Scientist: The target is a bacterial ArsR family transcriptional regulator: MNDFSQQFHAISDEKRQQILAHLEEKPRCVNEIVDLFQLSQSAVSKHLSVLKNAGLVEGNRSGQNVIYSLNHETLRCCCREFFQKFQCCNKLFSGKRSETL
The starting nanobody, numbered sequentially along its chain, is: QVQLQESGGGLVMTGGSLRLSCAVSGRTLSLVAVAWFRQAPGKEREFVSGMLWPGGNTYSADSVKDRFTISRDKTKNTVYLQMNSLKPEDTAVYYCAAATDVDIKRRTEPEAYKYWGQGTQVTVSS

The predicted pose of the binder on its target:
Amino acid sequence: MNDFSQQFHAISDEKRQQILAHLEEKPRCVNEIVDLFQLSQSAVSKHLSVLKNAGLVEGNRSGQNVIYSLNHETLRCCCREFFQKFQCCNKLFSGKRSETL
Amino acid sequence: QVQLQESGGGLVMTGGSLRLSCAVSGRTLSLVAVAWFRQAPGKEREFVSGMLWPGGNTYSADSVKDRFTISRDKTKNTVYLQMNSLKPEDTAVYYCAAATDVDIKRRTEPEAYKYWGQGTQVTVSS
């Protein structure tokens, strides 16, 4: 059984869930996230660190800013591999692949 | 995709109050803002009051900021506009709008909002 505990811990927080969704829409720098969420820069940086350590986001330097983006592959793989192990959930992925049906 | 449905419009006397509701559904995790706009006959759509969705901070046009309050119920994904001390000048169709990928500097511009409800009529009589 794969260990997804780091990824699930990272996404258990409502703010981090929203940050991931906003990064799916477009890459953003820390200041944009600060303004959207009305959090301190240190609080946003801590959230981004948790997400980055779980492999769910990547930071790339662009000039004086770091631009964060969603790691789509990590998120997709974590969700598919964990939830498809449960009979109640695996039918939700049948449009792509079903391994237990 | 985001769907919006307004309700709560109607006829009210000058000085009265109304509360508008906007039910928000669909892909709401990435909402940047939900805002109320209004359009009187023959006029352009104008900003009324809005909310930055992730942090919940609100912003209102100067003409209404002392009389109108935007709020939300996160458990129902519903946005409210409490309108007090209504004037005949407040008569308009009120629209709920949402944006998912806009700069917050443009949050008062109708053109920045991709998703719109059908509108609800508010009529303030003397």

Colleague: Every structure and outcome here is a computed prediction, with no binding measurements behind it.

Scientist: What do G55T in the binder's CDR2 and V102M in CDR3 do?

Colleague: They are predicted to stabilize the complex, so this variant becomes the baseline. G55 made a backbone hydrogen bond with target L36, whereas threonine rests against F37 and Q38. Position 102 has no lasting contact either way. Elsewhere, binder T100 gains a hydrogen bond to target E25, and binder D101 trades repulsion from E25 for a salt bridge with K26. Neither mutation can be credited alone.

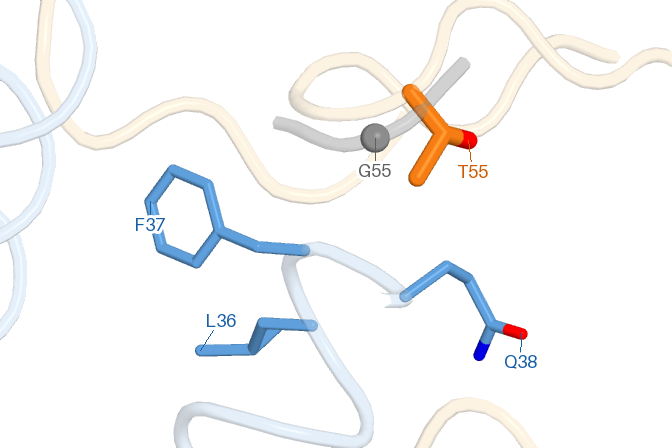
G55T beside target L36, F37 and Q38, with the old side chain gray, the new one orange and target residues blue. These views use one predicted model apiece and draw its polar contacts as dashes; only those that persist from model to model count as bonds in the text.

Scientist: What about R27M in CDR1?

Colleague: It is predicted to destabilize the complex greatly. Arginine forms a salt bridge with target E24; with uncharged methionine, no reliable binding arrangement emerges. That suggests the charge pair helps anchor the nanobody.

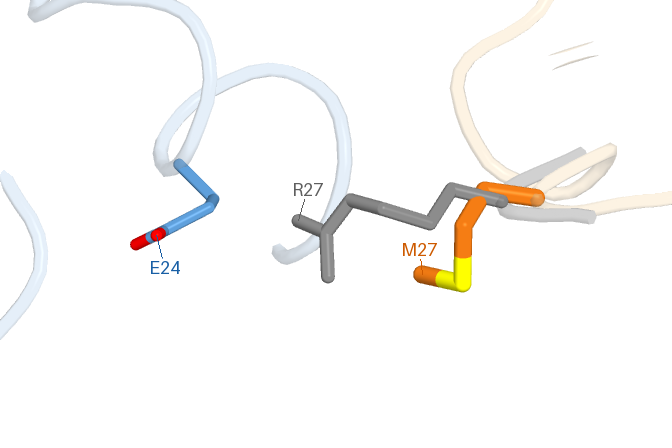
R27M with target E24.

Scientist: And R27V, T55V and T100S together?

Colleague: Strong destabilization is predicted. The baseline has binder R27 paired with target E24, T55 against F37 and Q38, and T100 hydrogen bonded to E25, but the variant's placement is too uncertain to read contacts from. Losing arginine could be enough, given R27M.

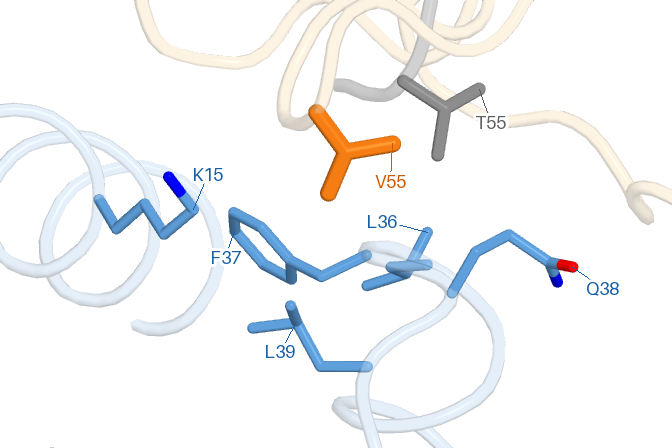
T55V with target K15, L36, F37, Q38 and L39.

Scientist: How do S30L, P54A and I104W fare, one in each CDR?

Colleague: The trio is predicted to stabilize the complex and becomes the baseline. Leucine gives up serine's hydrogen bond to target E25, but keeps the packing on A21 and E25 and adds H22, which also bonds to its backbone. Alanine keeps proline's contact with target F37, loses L36 and makes a backbone hydrogen bond to K15. Tryptophan lies against target Q38, where isoleucine touched L36. Binder R27 now also pairs with target E25, while T55 and T100 loosen their contacts. Better packing may contribute, but the individual effects are unresolved.

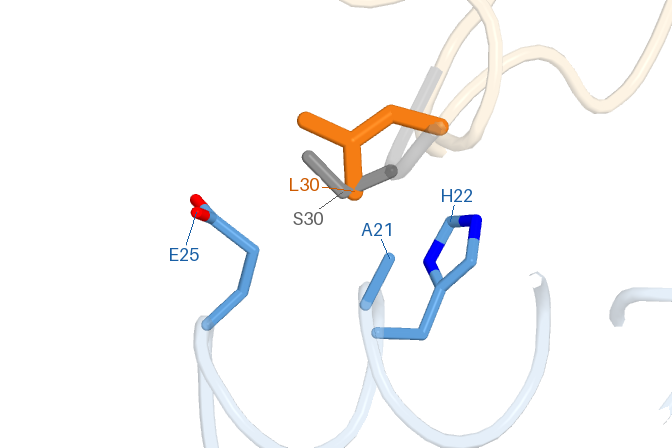
S30L with target A21, H22 and E25.

Scientist: What happens with A54W and T55N?

Colleague: The prediction is a much less stable complex. Tryptophan spreads over target K15, Q18, F37 and L39, but alanine's backbone bond to K15 disappears. Asparagine has no persistent contact, where threonine grazed F37, Q38 and L39. The large ring may displace the loop despite touching more, though either mutation could be responsible.

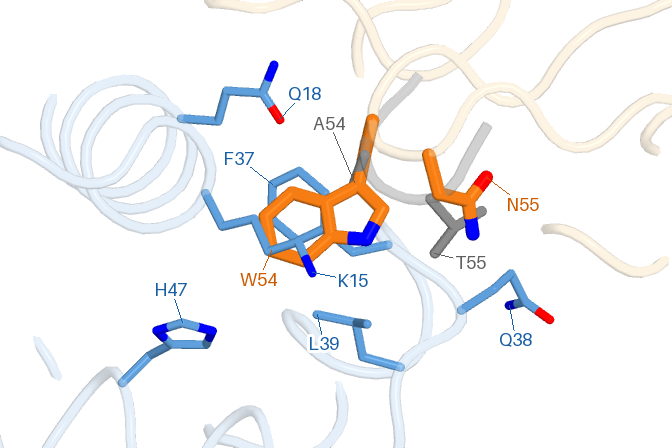
A54W and T55N with target K15, Q18, F37, Q38, L39 and H47.

Scientist: And A54G alone?

Colleague: That is predicted to destabilize the complex. Glycine only brushes target Q18, losing the F37 packing and the K15 bond. New backbone hydrogen bonds from binder L29 and L31 to Q18 apparently don't compensate.

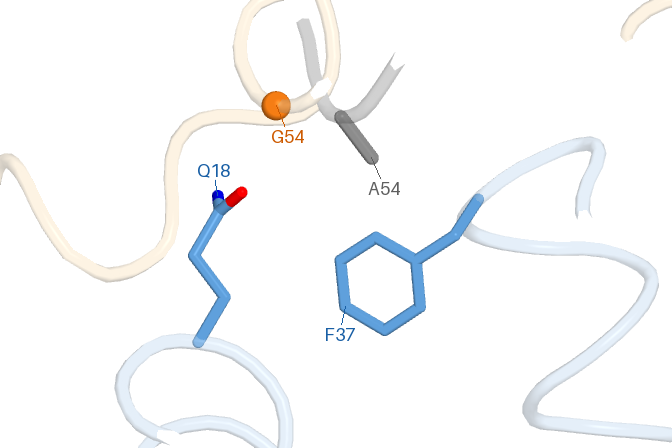
A54G with target Q18 and F37.

Scientist: What do R27Y and L30I do?

Colleague: Together they lower the predicted stability. Tyrosine merely skims target A21 and E24, replacing arginine's salt bridges with E24 and E25. Isoleucine retains leucine's contacts with A21 and H22, but not E25. Binder D103 also ends up near the like-charged target D35. Any of these could contribute.

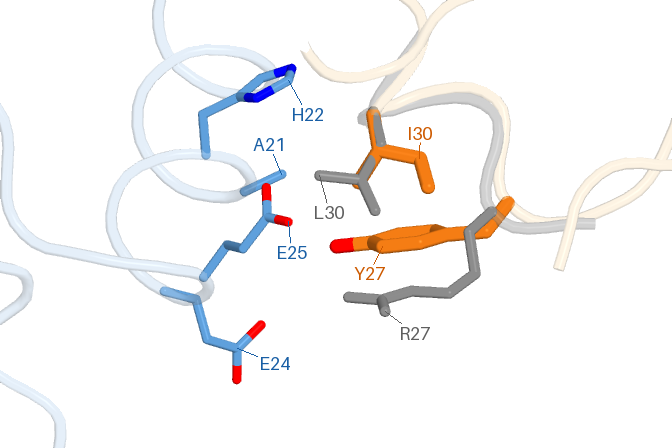
L30I and R27Y with target A21, H22, E24 and E25.

Scientist: How about L52V in CDR2?

Colleague: This mutation is predicted to stabilize the complex, and it joins the baseline. Both side chains rest on target Q38, so the difference seems to lie nearby: binder V32 gains contact with target F37, and binder W104 gains hydrogen bonds to the backbone of target D35 and L36. The shorter valine may let its neighbors settle closer.

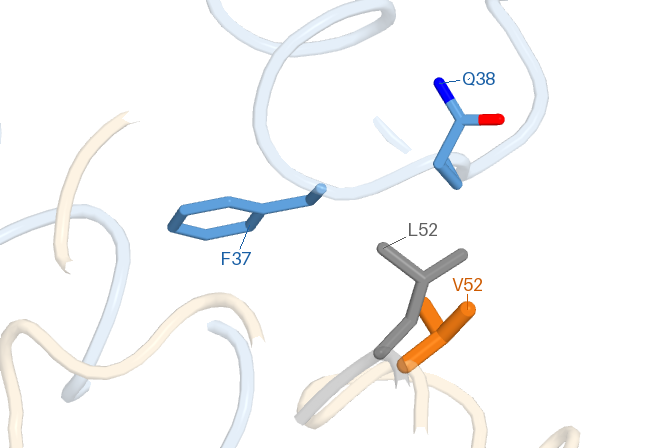
L52V with target F37 and Q38.

Scientist: With valine at 52, what does A54G do?

Colleague: It is again predicted to destabilize the complex. Alanine now nestles against target F37 and L39, whereas glycine hardly reaches K15 and Q18. The backbone bonds from binder L29 and L31 to Q18 reappear. Removing the methyl group probably costs nonpolar contact and makes the loop more flexible.

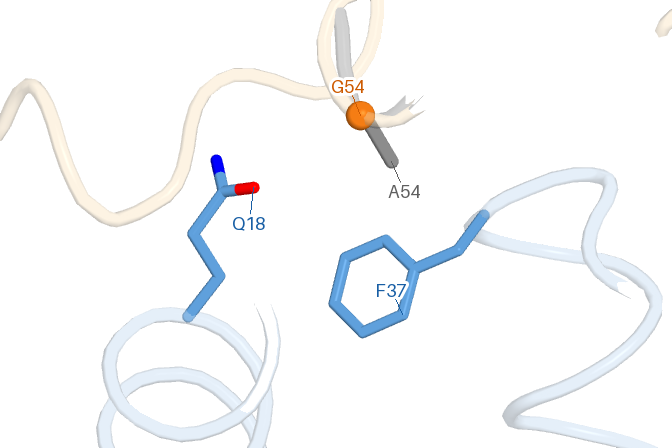
A54G with target Q18 and F37.

Scientist: What about L29D in CDR1 with T55Q?

Colleague: A large loss of stability is predicted. Aspartate keeps leucine's contact with target A21 but loses Q17, while glutamine packs against L39, which threonine only grazed. Binder R27 also loses both salt bridges. A negative charge so near the target's glutamates might upset CDR1, although T55Q could share the blame.

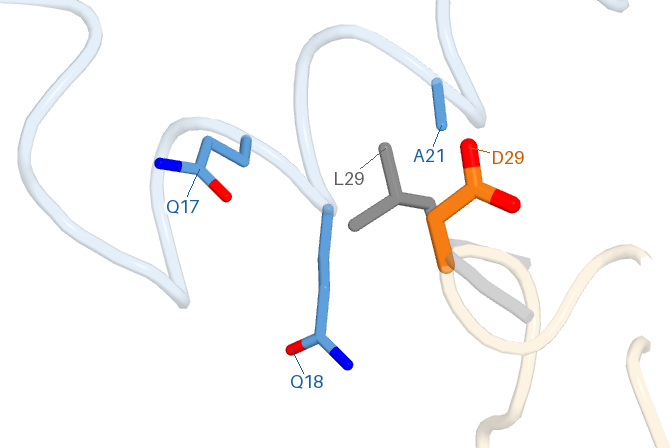
L29D with target Q17, Q18 and A21.

Scientist: And L29F?

Colleague: The complex is predicted to be destabilized. Leucine spans target Q17 and A21, while phenylalanine contacts only Q17. Both are hydrophobic, so shape seems to matter: the flat ring may fit this helix surface less well.

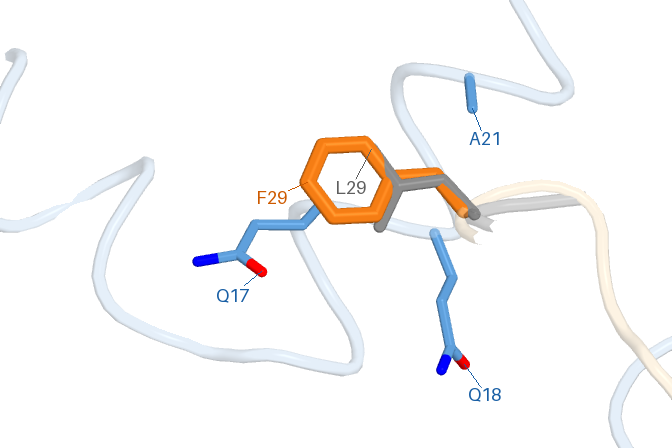
L29F with target Q17, Q18 and A21.

Scientist: What does R27D do?

Colleague: It is predicted to destabilize the complex severely. The salt bridges with target E24 and E25 vanish, and aspartate finds no stable partner. It is too short to reach as arginine does, and the glutamates would be expected to repel it.

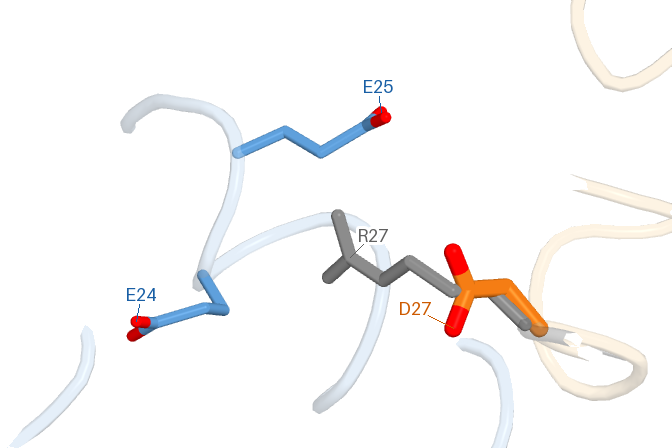
R27D with target E24 and E25.

Scientist: How does L30V compare with the baseline?

Colleague: Predicted stability falls. Valine keeps the contact with target A21 and the backbone bond to H22, but loses leucine's packing on H22 and E25. Like isoleucine, it branches next to the backbone and misses E25, suggesting that leucine's reach is useful.

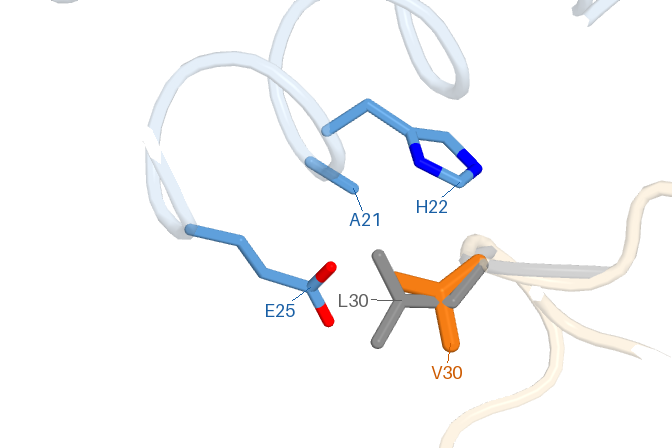
L30V with target A21, H22 and E25.

Scientist: And A54L with W104Y?

Colleague: The pair is predicted to destabilize the complex considerably. Leucine keeps alanine's contact with target F37, but leaves L39 for E14, K15 and Q18. Tyrosine preserves tryptophan's packing on target Q38 and its bond to the L36 backbone, but loses the one to D35. Crowding at binder position 54 would fit the A54W variant too, though neither variant isolates it.

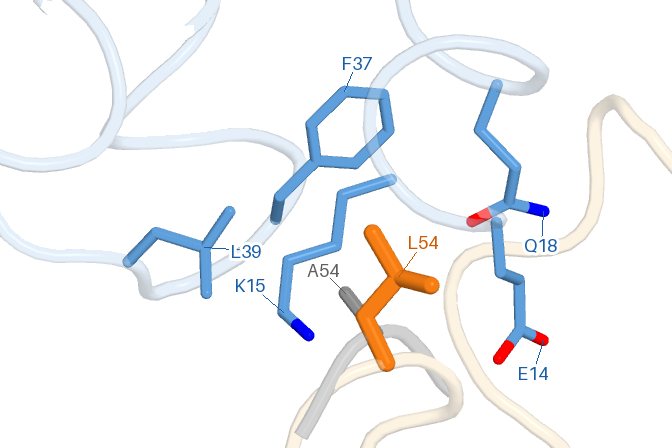
A54L with target E14, K15, Q18, F37 and L39.

Scientist: What about L29F combined with T100L in CDR3?

Colleague: This variant is predicted to destabilize the complex. Phenylalanine again keeps target Q17 and loses A21. Threonine lightly touches target H22 and L36, and its replacement only H22. L29F could account for the result, so T100L's own effect is unclear.

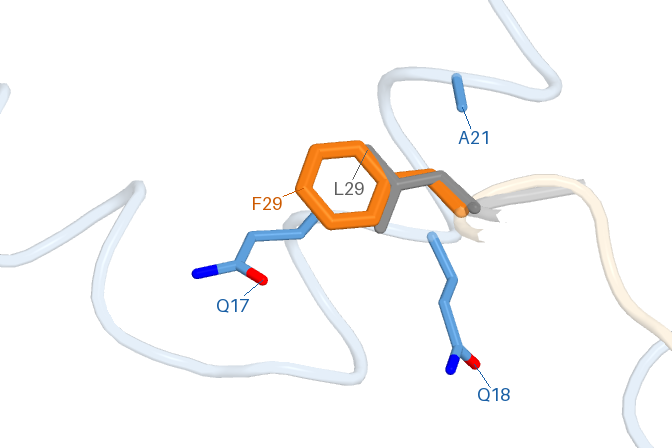
L29F with target Q17, Q18 and A21.

Scientist: And T100V alone?

Colleague: Predicted stability is essentially unchanged, so the baseline stays. The two similarly shaped side chains both just skim target H22 and L36, suggesting that the hydroxyl contributes little in this design.

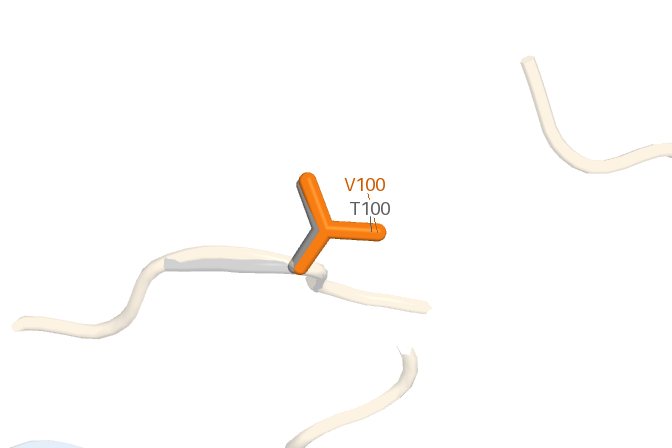
T100V, with no target residue close enough to be drawn.

Scientist: Which design comes out best overall?

Colleague: The one carrying S30L, L52V, P54A, G55T, V102M and I104W. Its interface is confidently modelled, and it is predicted to form a far more stable complex than the start: QVQLQESGGGLVMTGGSLRLSCAVSGRTLLLVAVAWFRQAPGKEREFVSGMVWATGNTYSADSVKDRFTISRDKTKNTVYLQMNSLKPEDTAVYYCAAATDMDWKRRTEPEAYKYWGQGTQVTVSS

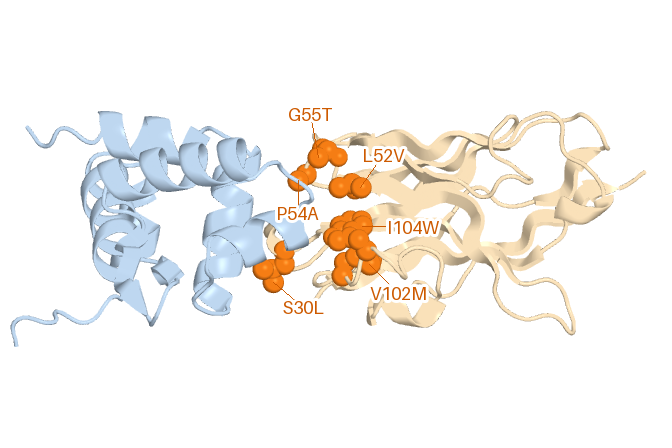
The final complex, with the target pale blue, the binder pale orange and side chains that differ from the start as orange spheres.

Scientist: So what does this target want from a binder?

Colleague: In CDR1, the predictions favor arginine at 27, facing target E24 and E25, and leucines at 29 and 30, covering the helix at Q17, A21, H22 and E25.

Around target D35 to L39, they favor compact nonpolar side chains: binder V32 on L36 and F37, V52 on Q38, and A54 on F37 and L39. Beside these, binder W104 combines packing on Q38 with hydrogen bonds to the target backbone. Framework R72 and K74 also form salt bridges with target E14, though no variant probes those positions or V32.

The predictions argue against losing the positive charge at binder position 27, or placing phenylalanine at 29, valine at 30 or glycine at 54. Less certainly, because they come with other mutations, they disfavor an acid at 29 and bulky side chains at 54, even ones that touch more of the target.